# Changing a minibinder against a metallo-beta-lactamase domain-containing protein

The target is a metallo-beta-lactamase domain-containing protein.

Target sequence: MEDELVFLGTGGGRHHIRTQHRATGGVLYKFNGIQAHIDPGPGALVRINQYSEDPTKTELFIVTHVHIDHFNDAAAIIEASRLSLHDRHYNYYRKGTLLTTNDVLPFISKYHLNMLENIVPFRSEQVLNYKDIKIVGTKVVHSQVEGFGVRFNLGNYSLAFSSDTAVFNGFSEQFSGVDVLVLHLLRPDSVTCKRHLCTDEVIPYLNMINPSLKALIITHFGSYMDGPRSQKNLVPSQVKKFREQTQIKNIIAAEDGQKIRIKDLL

Starting binder sequence: MTVKISDLFSDFEGGLNDKPVELDDAQEAKLRKLLAKIDKAKDPEDKEDAARIAKFLLDNAYHEENGLDDDDDDDDDF

Computed backbone of the complex, before any changes:
Amino acid sequence: MEDELVFLGTGGGRHHIRTQHRATGGVLYKFNGIQAHIDPGPGALVRINQYSEDPTKTELFIVTHVHIDHFNDAAAIIEASRLSLHDRHYNYYRKGTLLTTNDVLPFISKYHLNMLENIVPFRSEQVLNYKDIKIVGTKVVHSQVEGFGVRFNLGNYSLAFSSDTAVFNGFSEQFSGVDVLVLHLLRPDSVTCKRHLCTDEVIPYLNMINPSLKALIITHFGSYMDGPRSQKNLVPSQVKKFREQTQIKNIIAAEDGQKIRIKDLL
Amino acid sequence: MTVKISDLFSDFEGGLNDKPVELDDAQEAKLRKLLAKIDKAKDPEDKEDAARIAKFLLDNAYHEENGLDDDDDDDDDF
Repeated sequence: MEDELVFLGTGGGRHHIRTQHRATGGVLYKFNGIQAHIDPGPGALVRINQYSEDPTKTELFIVTHVHIDHFNDAAAIIEASRLSLHDRHYNYYRKGTLLTTNDVLPFISKYHLNMLENIVPFRSEQVLNYKDIKIVGTKVVHSQVEGFGVRFNLGNYSLAFSSDTAVFNGFSEQFSGVDVLVLHLLRPDSVTCKRHLCTDEVIPYLNMINPSLKALIITHFGSYMDGPRSQKNLVPSQVKKFREQTQIKNIIAAEDGQKIRIKDLL
Repeated sequence: MTVKISDLFSDFEGGLNDKPVELDDAQEAKLRKLLAKIDKAKDPEDKEDAARIAKFLLDNAYHEENGLDDDDDDDDDF
């Protein structure tokens, strides 16, 4: 299995939850023969099937925080990973690991939690060694609920998901040595949000990441970026701004259903 | 400064709030930079995008001033 990202959704926020103008299913990340699902929001399982992905291959489930566009389908994808002749005997076939906050756990039923082999309460600055891969929780400034971004250190490359966050002192430093950053960019340039990023706010912080990222993938676009309010998709104009104002060689705006091979980003 | 979308743009935008909003110094600086870009850009698409962003800046500032941050608010304030 080649290392790749599959975007099961590129929309963020309440308007995309409701309209599905951009999907909200999170991301499949395939690395070293492992399939992880990060932030399975509403419609995640539907999009897995729509994009011809196999939910029975998911072994690592990551829910970065309790907002509905990040957690809502977690139970469904956990159950879907269990398609065997003995589905009603799941106690004999516990498998998979859930990595999430203590705020999320009460919202996943005991029935679905009992399908898993491991449940790992996780937070920013925590490190998990998962099958010889170092998974690091990165800090976020987002809301009053607990949350984290996630960084995967595979040895031959490092890839991080910011999750929902604003900028803060230390934002850039936690991505030192990251090759590929998947960044939640809710707002276009100058249209600020206290708990999220807009283009002009994040650019100085991206330029402080050392060495420079090999690739930036932007996603999690809100309705000002693309949606009923915008009347036009502004994402291309933001990509142009990143190309003009950073040294990052490869800048990609994610699309729903897009599959990106990691080797093409390095 | 206190401003509304219709003070600066003659076209009508469905779904945007055209009510006066008081901008702080940072918001005003961003708006003035966008207006300058609209005036000076040679590519019509760049002008159009800057104008849309300026209107969104004003709409967003209105929502923030009134505690109605409704596009993207995934947090607990509801």

All structures and binding outcomes here are computed predictions, not laboratory measurements.

## Round 1: R52A

Q: What happens when R52, in the binder's second helix, becomes alanine?

A: Predicted affinity rises. The arginine hydrogen bonds to the backbone of target S230 and lies against target K232, whereas alanine only grazes target L234. Nearby, binder D49 settles against K232 and binder I53 against L234, although binder E45 loses its salt bridge to K232. Removing a long, positive side chain from beside a target lysine may ease both crowding and repulsion. R52A joins the baseline, the best design so far, on which the next change is made.

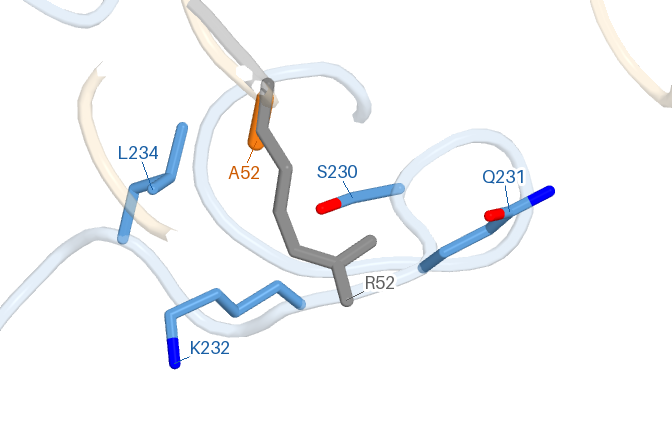
R52A near target S230, Q231, K232 and L234, with the old side chain in gray, the new one in orange and target residues in blue. Each close-up shows one of several predicted models, with close polar atoms joined by dashes; the discussion ignores those that don't recur across predictions.

## Round 2: D76Q

Q: How does the binder fare with glutamine in place of D76, in its acidic C-terminal tail?

A: It ranks about level with the baseline. The aspartate forms a salt bridge with target R195, while the neutral glutamine just brushes target R14 and H67. That charge pair appears dispensable, perhaps because a flexible tail has other aspartates to offer. The baseline keeps D76.

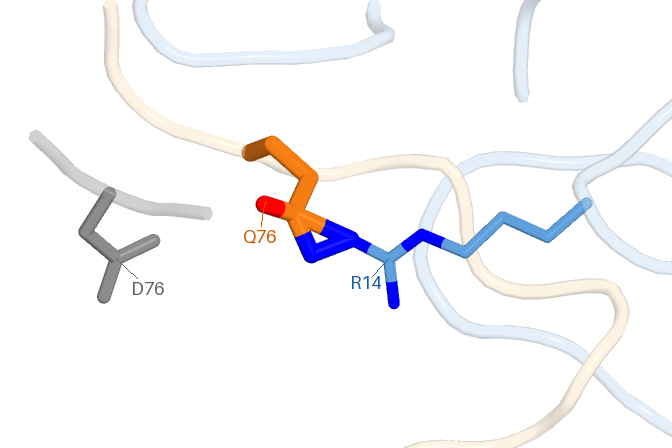
D76Q beside target R14, with the old binder laid onto the new pose.

## Round 3: D73S

Q: What does serine do at D73, earlier in the same tail?

A: Predicted affinity is essentially unchanged. D73 hydrogen bonds to target H67, H142 and H196 and rests against H67, but it also sits near the like charges of target D69 and D164. Serine leaves this cluster and has only a glancing contact with target R14. The lost bonds and the relieved repulsion may roughly cancel, and the change is not kept.

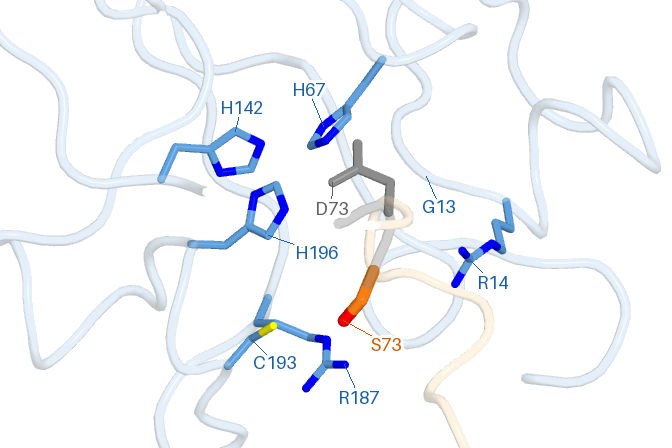
D73S with target R14, H67, H142 and H196 among the surrounding residues.

## Round 4: D73A

Q: And if binder D73 becomes alanine?

A: The design comes out about even with the baseline. Alanine also gives up the bonds to the target histidines and merely skims target R14. Since it lacks serine's hydroxyl and does as well, a polar group seems unnecessary at this position. D73 stays.

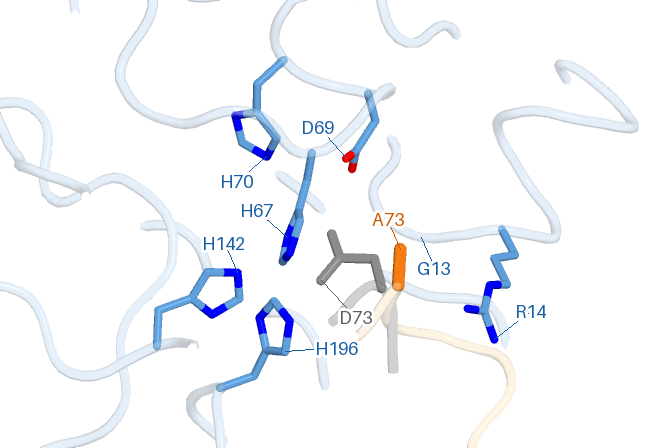
D73A amid target residues including R14, H67, D69, H142 and H196.

## Round 5: D73Y

Q: What comes of putting a bulky tyrosine at binder position 73?

A: The ranking hardly moves. Tyrosine takes over none of the aspartate's histidine contacts and, despite its large ring, only brushes target R14. Small, polar and aromatic replacements all fare alike, which suggests that the tail can rearrange around whatever sits here. The baseline remains the R52A design.

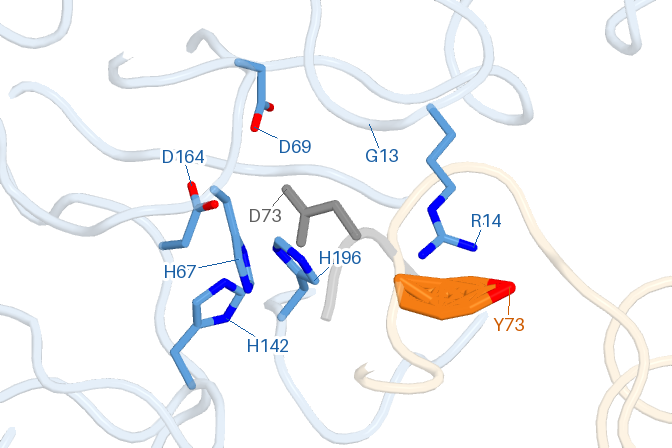
D73Y shown with target residues including R14, H67, H142, D164 and H196.

## Round 6: I53L

Q: How does leucine compare with I53 in the binder's second helix?

A: The two are about equal by the score. Isoleucine rests against target L234. Leucine keeps that contact and also reaches target P188 and D189, while binder D49 loses its close fit against target K232. Both side chains give the target leucine a hydrophobic partner, and the wider reach brings no evident net benefit. I53 is retained.

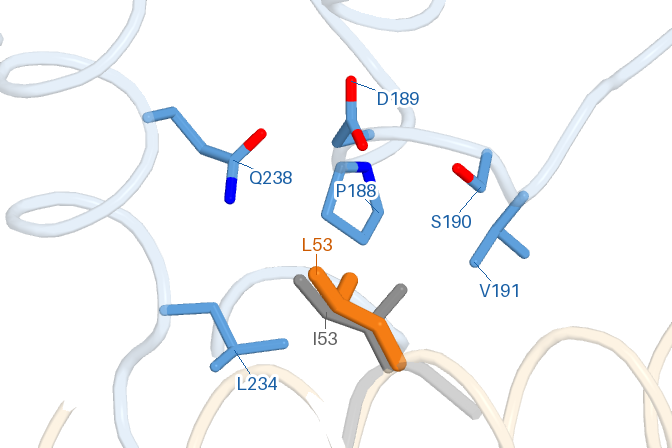
I53L near target P188, D189, S190, V191, L234 and Q238.

## Round 7: E48Q

Q: What follows when E48, in the same helix, is swapped for its neutral counterpart, glutamine?

A: Predicted affinity holds roughly steady. The glutamate lies along target K232 and forms a salt bridge with it, whereas glutamine makes only faint contact. Elsewhere, binder E13 comes to rest on target Q231. Other acidic residues line this stretch of helix, so they may cover for the missing charge. The change is set aside.

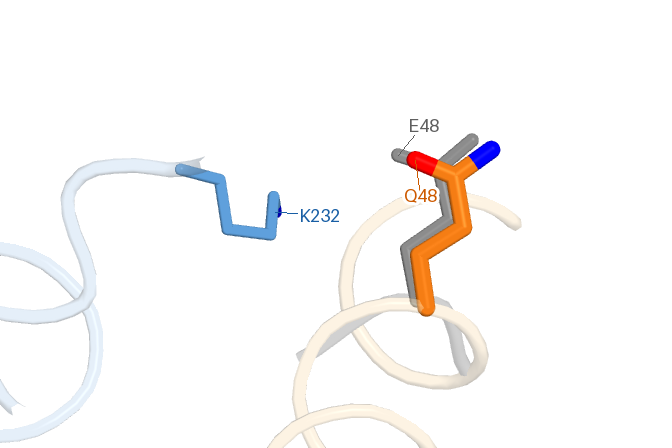
E48Q next to target K232.

## Round 8: F56L

Q: What is the effect of replacing F56, further along the second helix, with leucine?

A: The design comes out ahead in the prediction. Phenylalanine lies against target Y224, S230 and L234; leucine keeps Y224 and S230 but trades L234 for V191. Binder D76 also gains contact with target Q144. Meanwhile, binder D49 loses its close fit against target K232 and L234, and binder D59 loses a salt bridge to target R229.

A smaller, branched hydrophobic side chain may fit the surface between V191 and Y224 better than a flat ring, though with so many contacts shifting the cause is uncertain. The baseline now carries R52A and F56L.

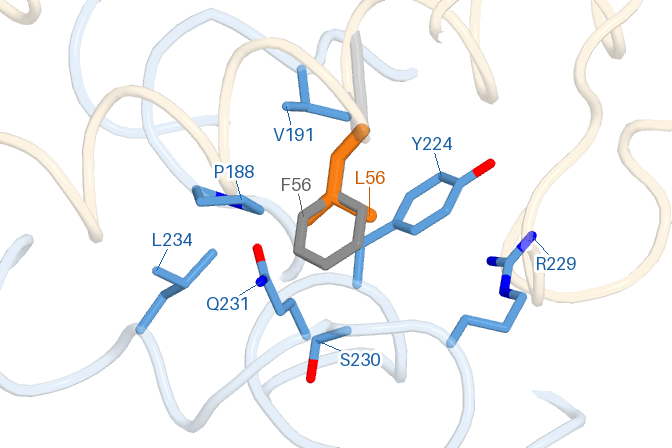
F56L among target residues including V191, Y224, S230 and L234.

## Round 9: A52H

Q: What happens when binder position 52 goes from alanine to histidine?

A: The variant is inferior by the score. In this baseline, alanine sits against target K232. Histidine does too, and adds contact with target L234 and a hydrogen bond to the backbone of target S230. Binder K30 gains contact with target T192 and binder D74 with target S143, but binder I53 parts from L234 and binder D76 from target Q144.

Arginine and histidine both bond to S230, and each loses to alanine. Only with alanine does I53 rest on L234, so bulk at 52 may get in the way of its neighbor. A52 stays.

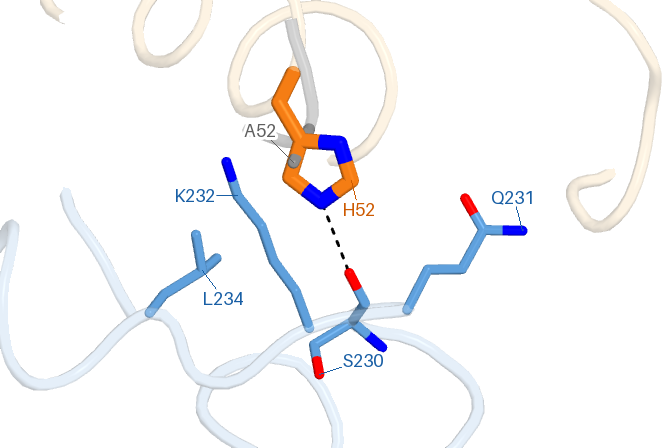
A52H beside target S230, Q231, K232 and L234.

## Round 10: K33R

Q: How does arginine do in place of K33, in the binder's first helix?

A: It ranks about the same. Neither side chain makes lasting contact with the target, and the swap preserves the positive charge, so there is little for the interface to respond to. The baseline keeps its lysine.

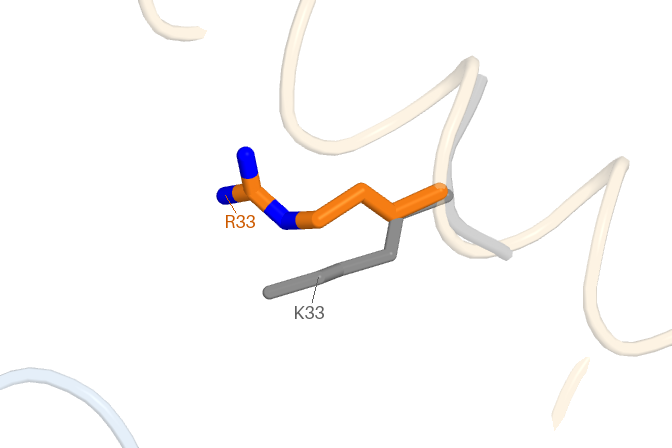
K33R, with no target residue near enough to be drawn.

## Round 11: D70S

Q: What does the binder's tail make of serine at D70?

A: Predicted affinity stays about where it is. The aspartate hydrogen bonds to target R14 through its own backbone, while serine has only slight contacts with target R14, H15, R187 and R229. Next door, binder D71 gains a hydrogen bond to target S223. The tail seems to exchange one polar contact for another, and D70 is left in place.

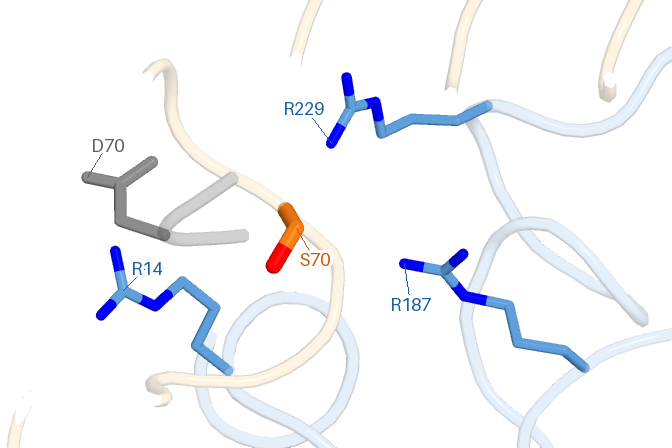
D70S with target R14, R187 and R229.

## Round 12: G67N

Q: What if G67, in the loop leading into the binder's tail, becomes asparagine?

A: The prediction shows a near tie. Neither residue engages the target consistently. Further along, binder D71 gains a hydrogen bond to target S223 and binder D72 meets target L186, without lifting the ranking. Asparagine can adopt some of the backbone shapes that glycine favors, which may explain the tolerance. G67 remains.

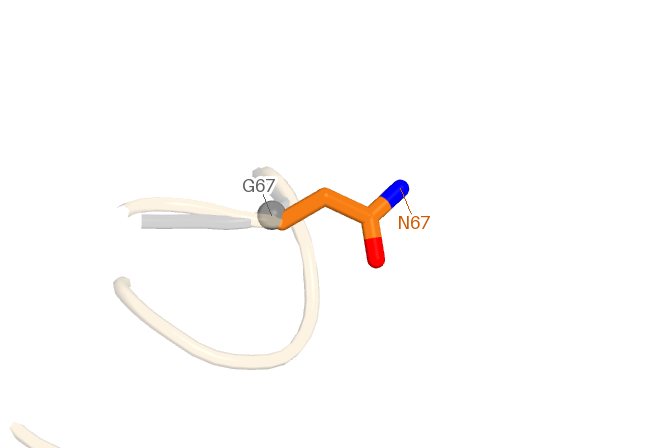
G67N, with no target residue within drawing range.

## Round 13: L16E

Q: How does the design respond when L16, in a loop near the binder's N-terminus, becomes glutamate?

A: Predicted affinity falls. Leucine only grazes target R229, and glutamate finds no regular partner on the target, even though its charge might suit an arginine. Binder N60 also loses its backbone hydrogen bond to target Y224. The contacts at position 16 do not explain the drop; the leucine may help hold the binder in a shape that positions N60. L16 is kept.

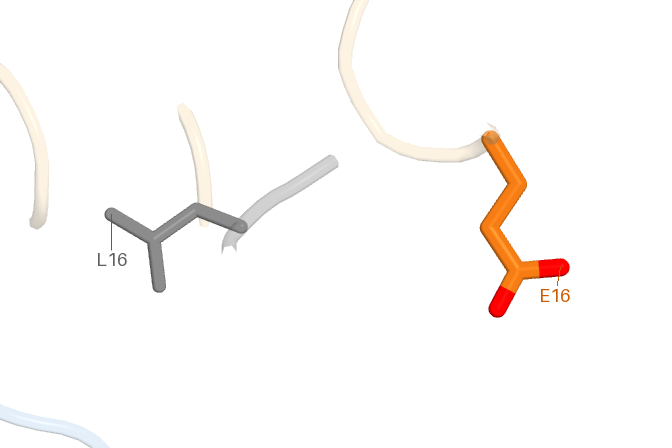
L16E, with the old binder laid onto the new pose and no target residue close enough to show.

## Round 14: D76S

Q: What does serine bring at binder position 76?

A: The variant comes out neither ahead nor behind. In the present baseline, D76 lies against target Q144 and hydrogen bonds to its backbone. Serine bonds to target R14 instead, while binder D75 forms a salt bridge with target R195 and binder D71 a hydrogen bond with target S223. As with glutamine, the tail appears to manage without an aspartate here. The change is not adopted.

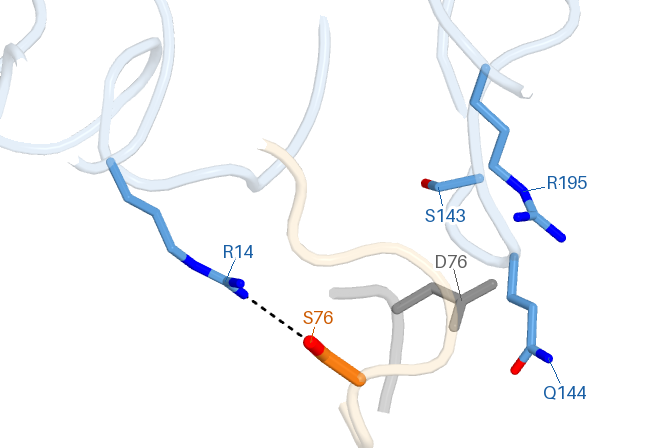
D76S near target R14, S143, Q144 and R195.

## Round 15: E45P

Q: What results from proline at E45, early in the binder's second helix?

A: The design ranks far lower. In the baseline, the glutamate forms a salt bridge with target K232. With proline, the complex cannot be placed reliably, so no new contacts can be described. The bridge alone is an unlikely explanation, since round 1 loses it and still ranks higher. A rigid proline directly after binder P44 may distort the start of the helix. E45 stays.

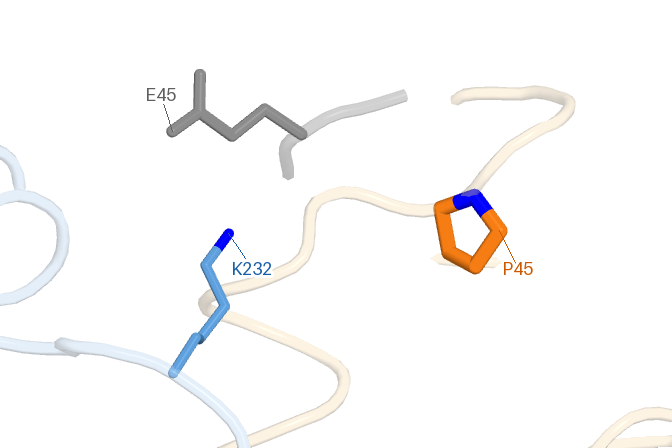
E45P beside target K232, with the variant laid onto the earlier design's pose.

## Round 16: D49P

Q: What about proline at binder D49, one helical turn further on?

A: It comes out behind in the prediction. The aspartate forms a salt bridge with target K232 and rests against target S237. Proline touches both residues but cannot pair with the lysine's charge. It also lacks the backbone NH that a helix uses for hydrogen bonding, so either the lost charge or a strained helix could be responsible. The baseline keeps D49.

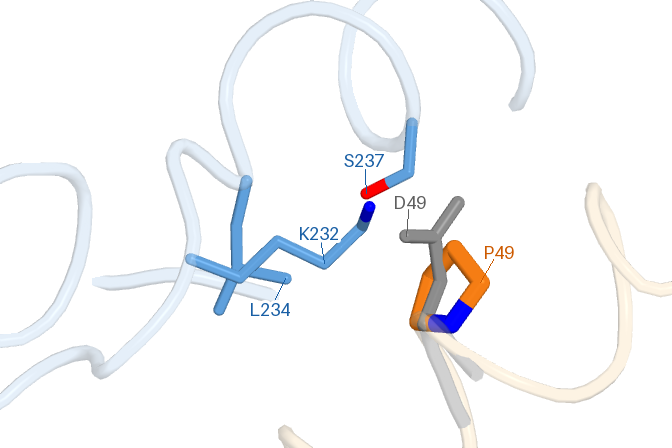
D49P with target K232, L234 and S237.

## The final design

The best design overall carries R52A and F56L. It ranks higher than the starting binder, and its interface is predicted with confidence.

Final binder sequence: MTVKISDLFSDFEGGLNDKPVELDDAQEAKLRKLLAKIDKAKDPEDKEDAAAIAKLLLDNAYHEENGLDDDDDDDDDF

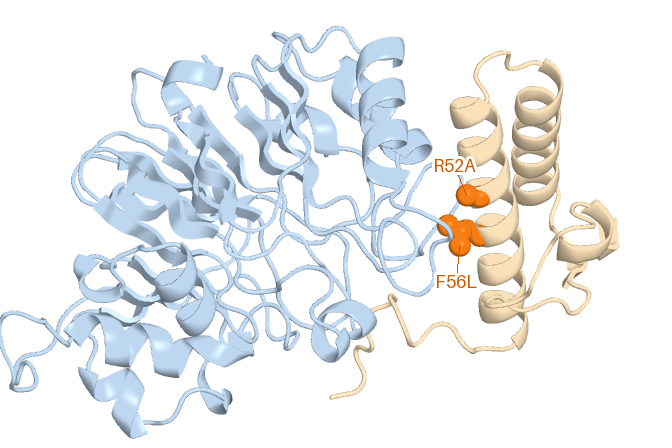
The whole final complex, with the target in pale blue, the binder in pale orange and the side chains that differ from the start as orange spheres.

## What this target wants from a binder

The predictions favor a helix with a compact hydrophobic face. Binder position 52 does best as a small alanine beside target K232. Position 53 takes isoleucine or leucine against target L234, and position 56 prefers leucine to phenylalanine, meeting target V191, Y224 and S230.

Polar residues frame that face. Binder E45, E48 and D49 pair with target K232, and binder D46 with target K240, though E48 can lose its charge at little predicted cost. Binder D59 hydrogen bonds to target Y224, binder N60 to target R187, T192 and Y224, and binder K30 forms a salt bridge with target D200. D46, D59, N60 and K30 are never varied, so their importance is inferred from the model alone.

The acidic tail meets target R14, H15, R18, R229 and the histidines H67, H142 and H196, but its partners shift between designs. None of the changes tried at binder positions 70, 73 or 76 clearly moves the ranking.

The predictions favor avoiding arginine or histidine at binder position 52, proline at 45 or 49, and glutamate in place of L16. They reward a side chain that suits its neighbors more than one that simply adds contacts.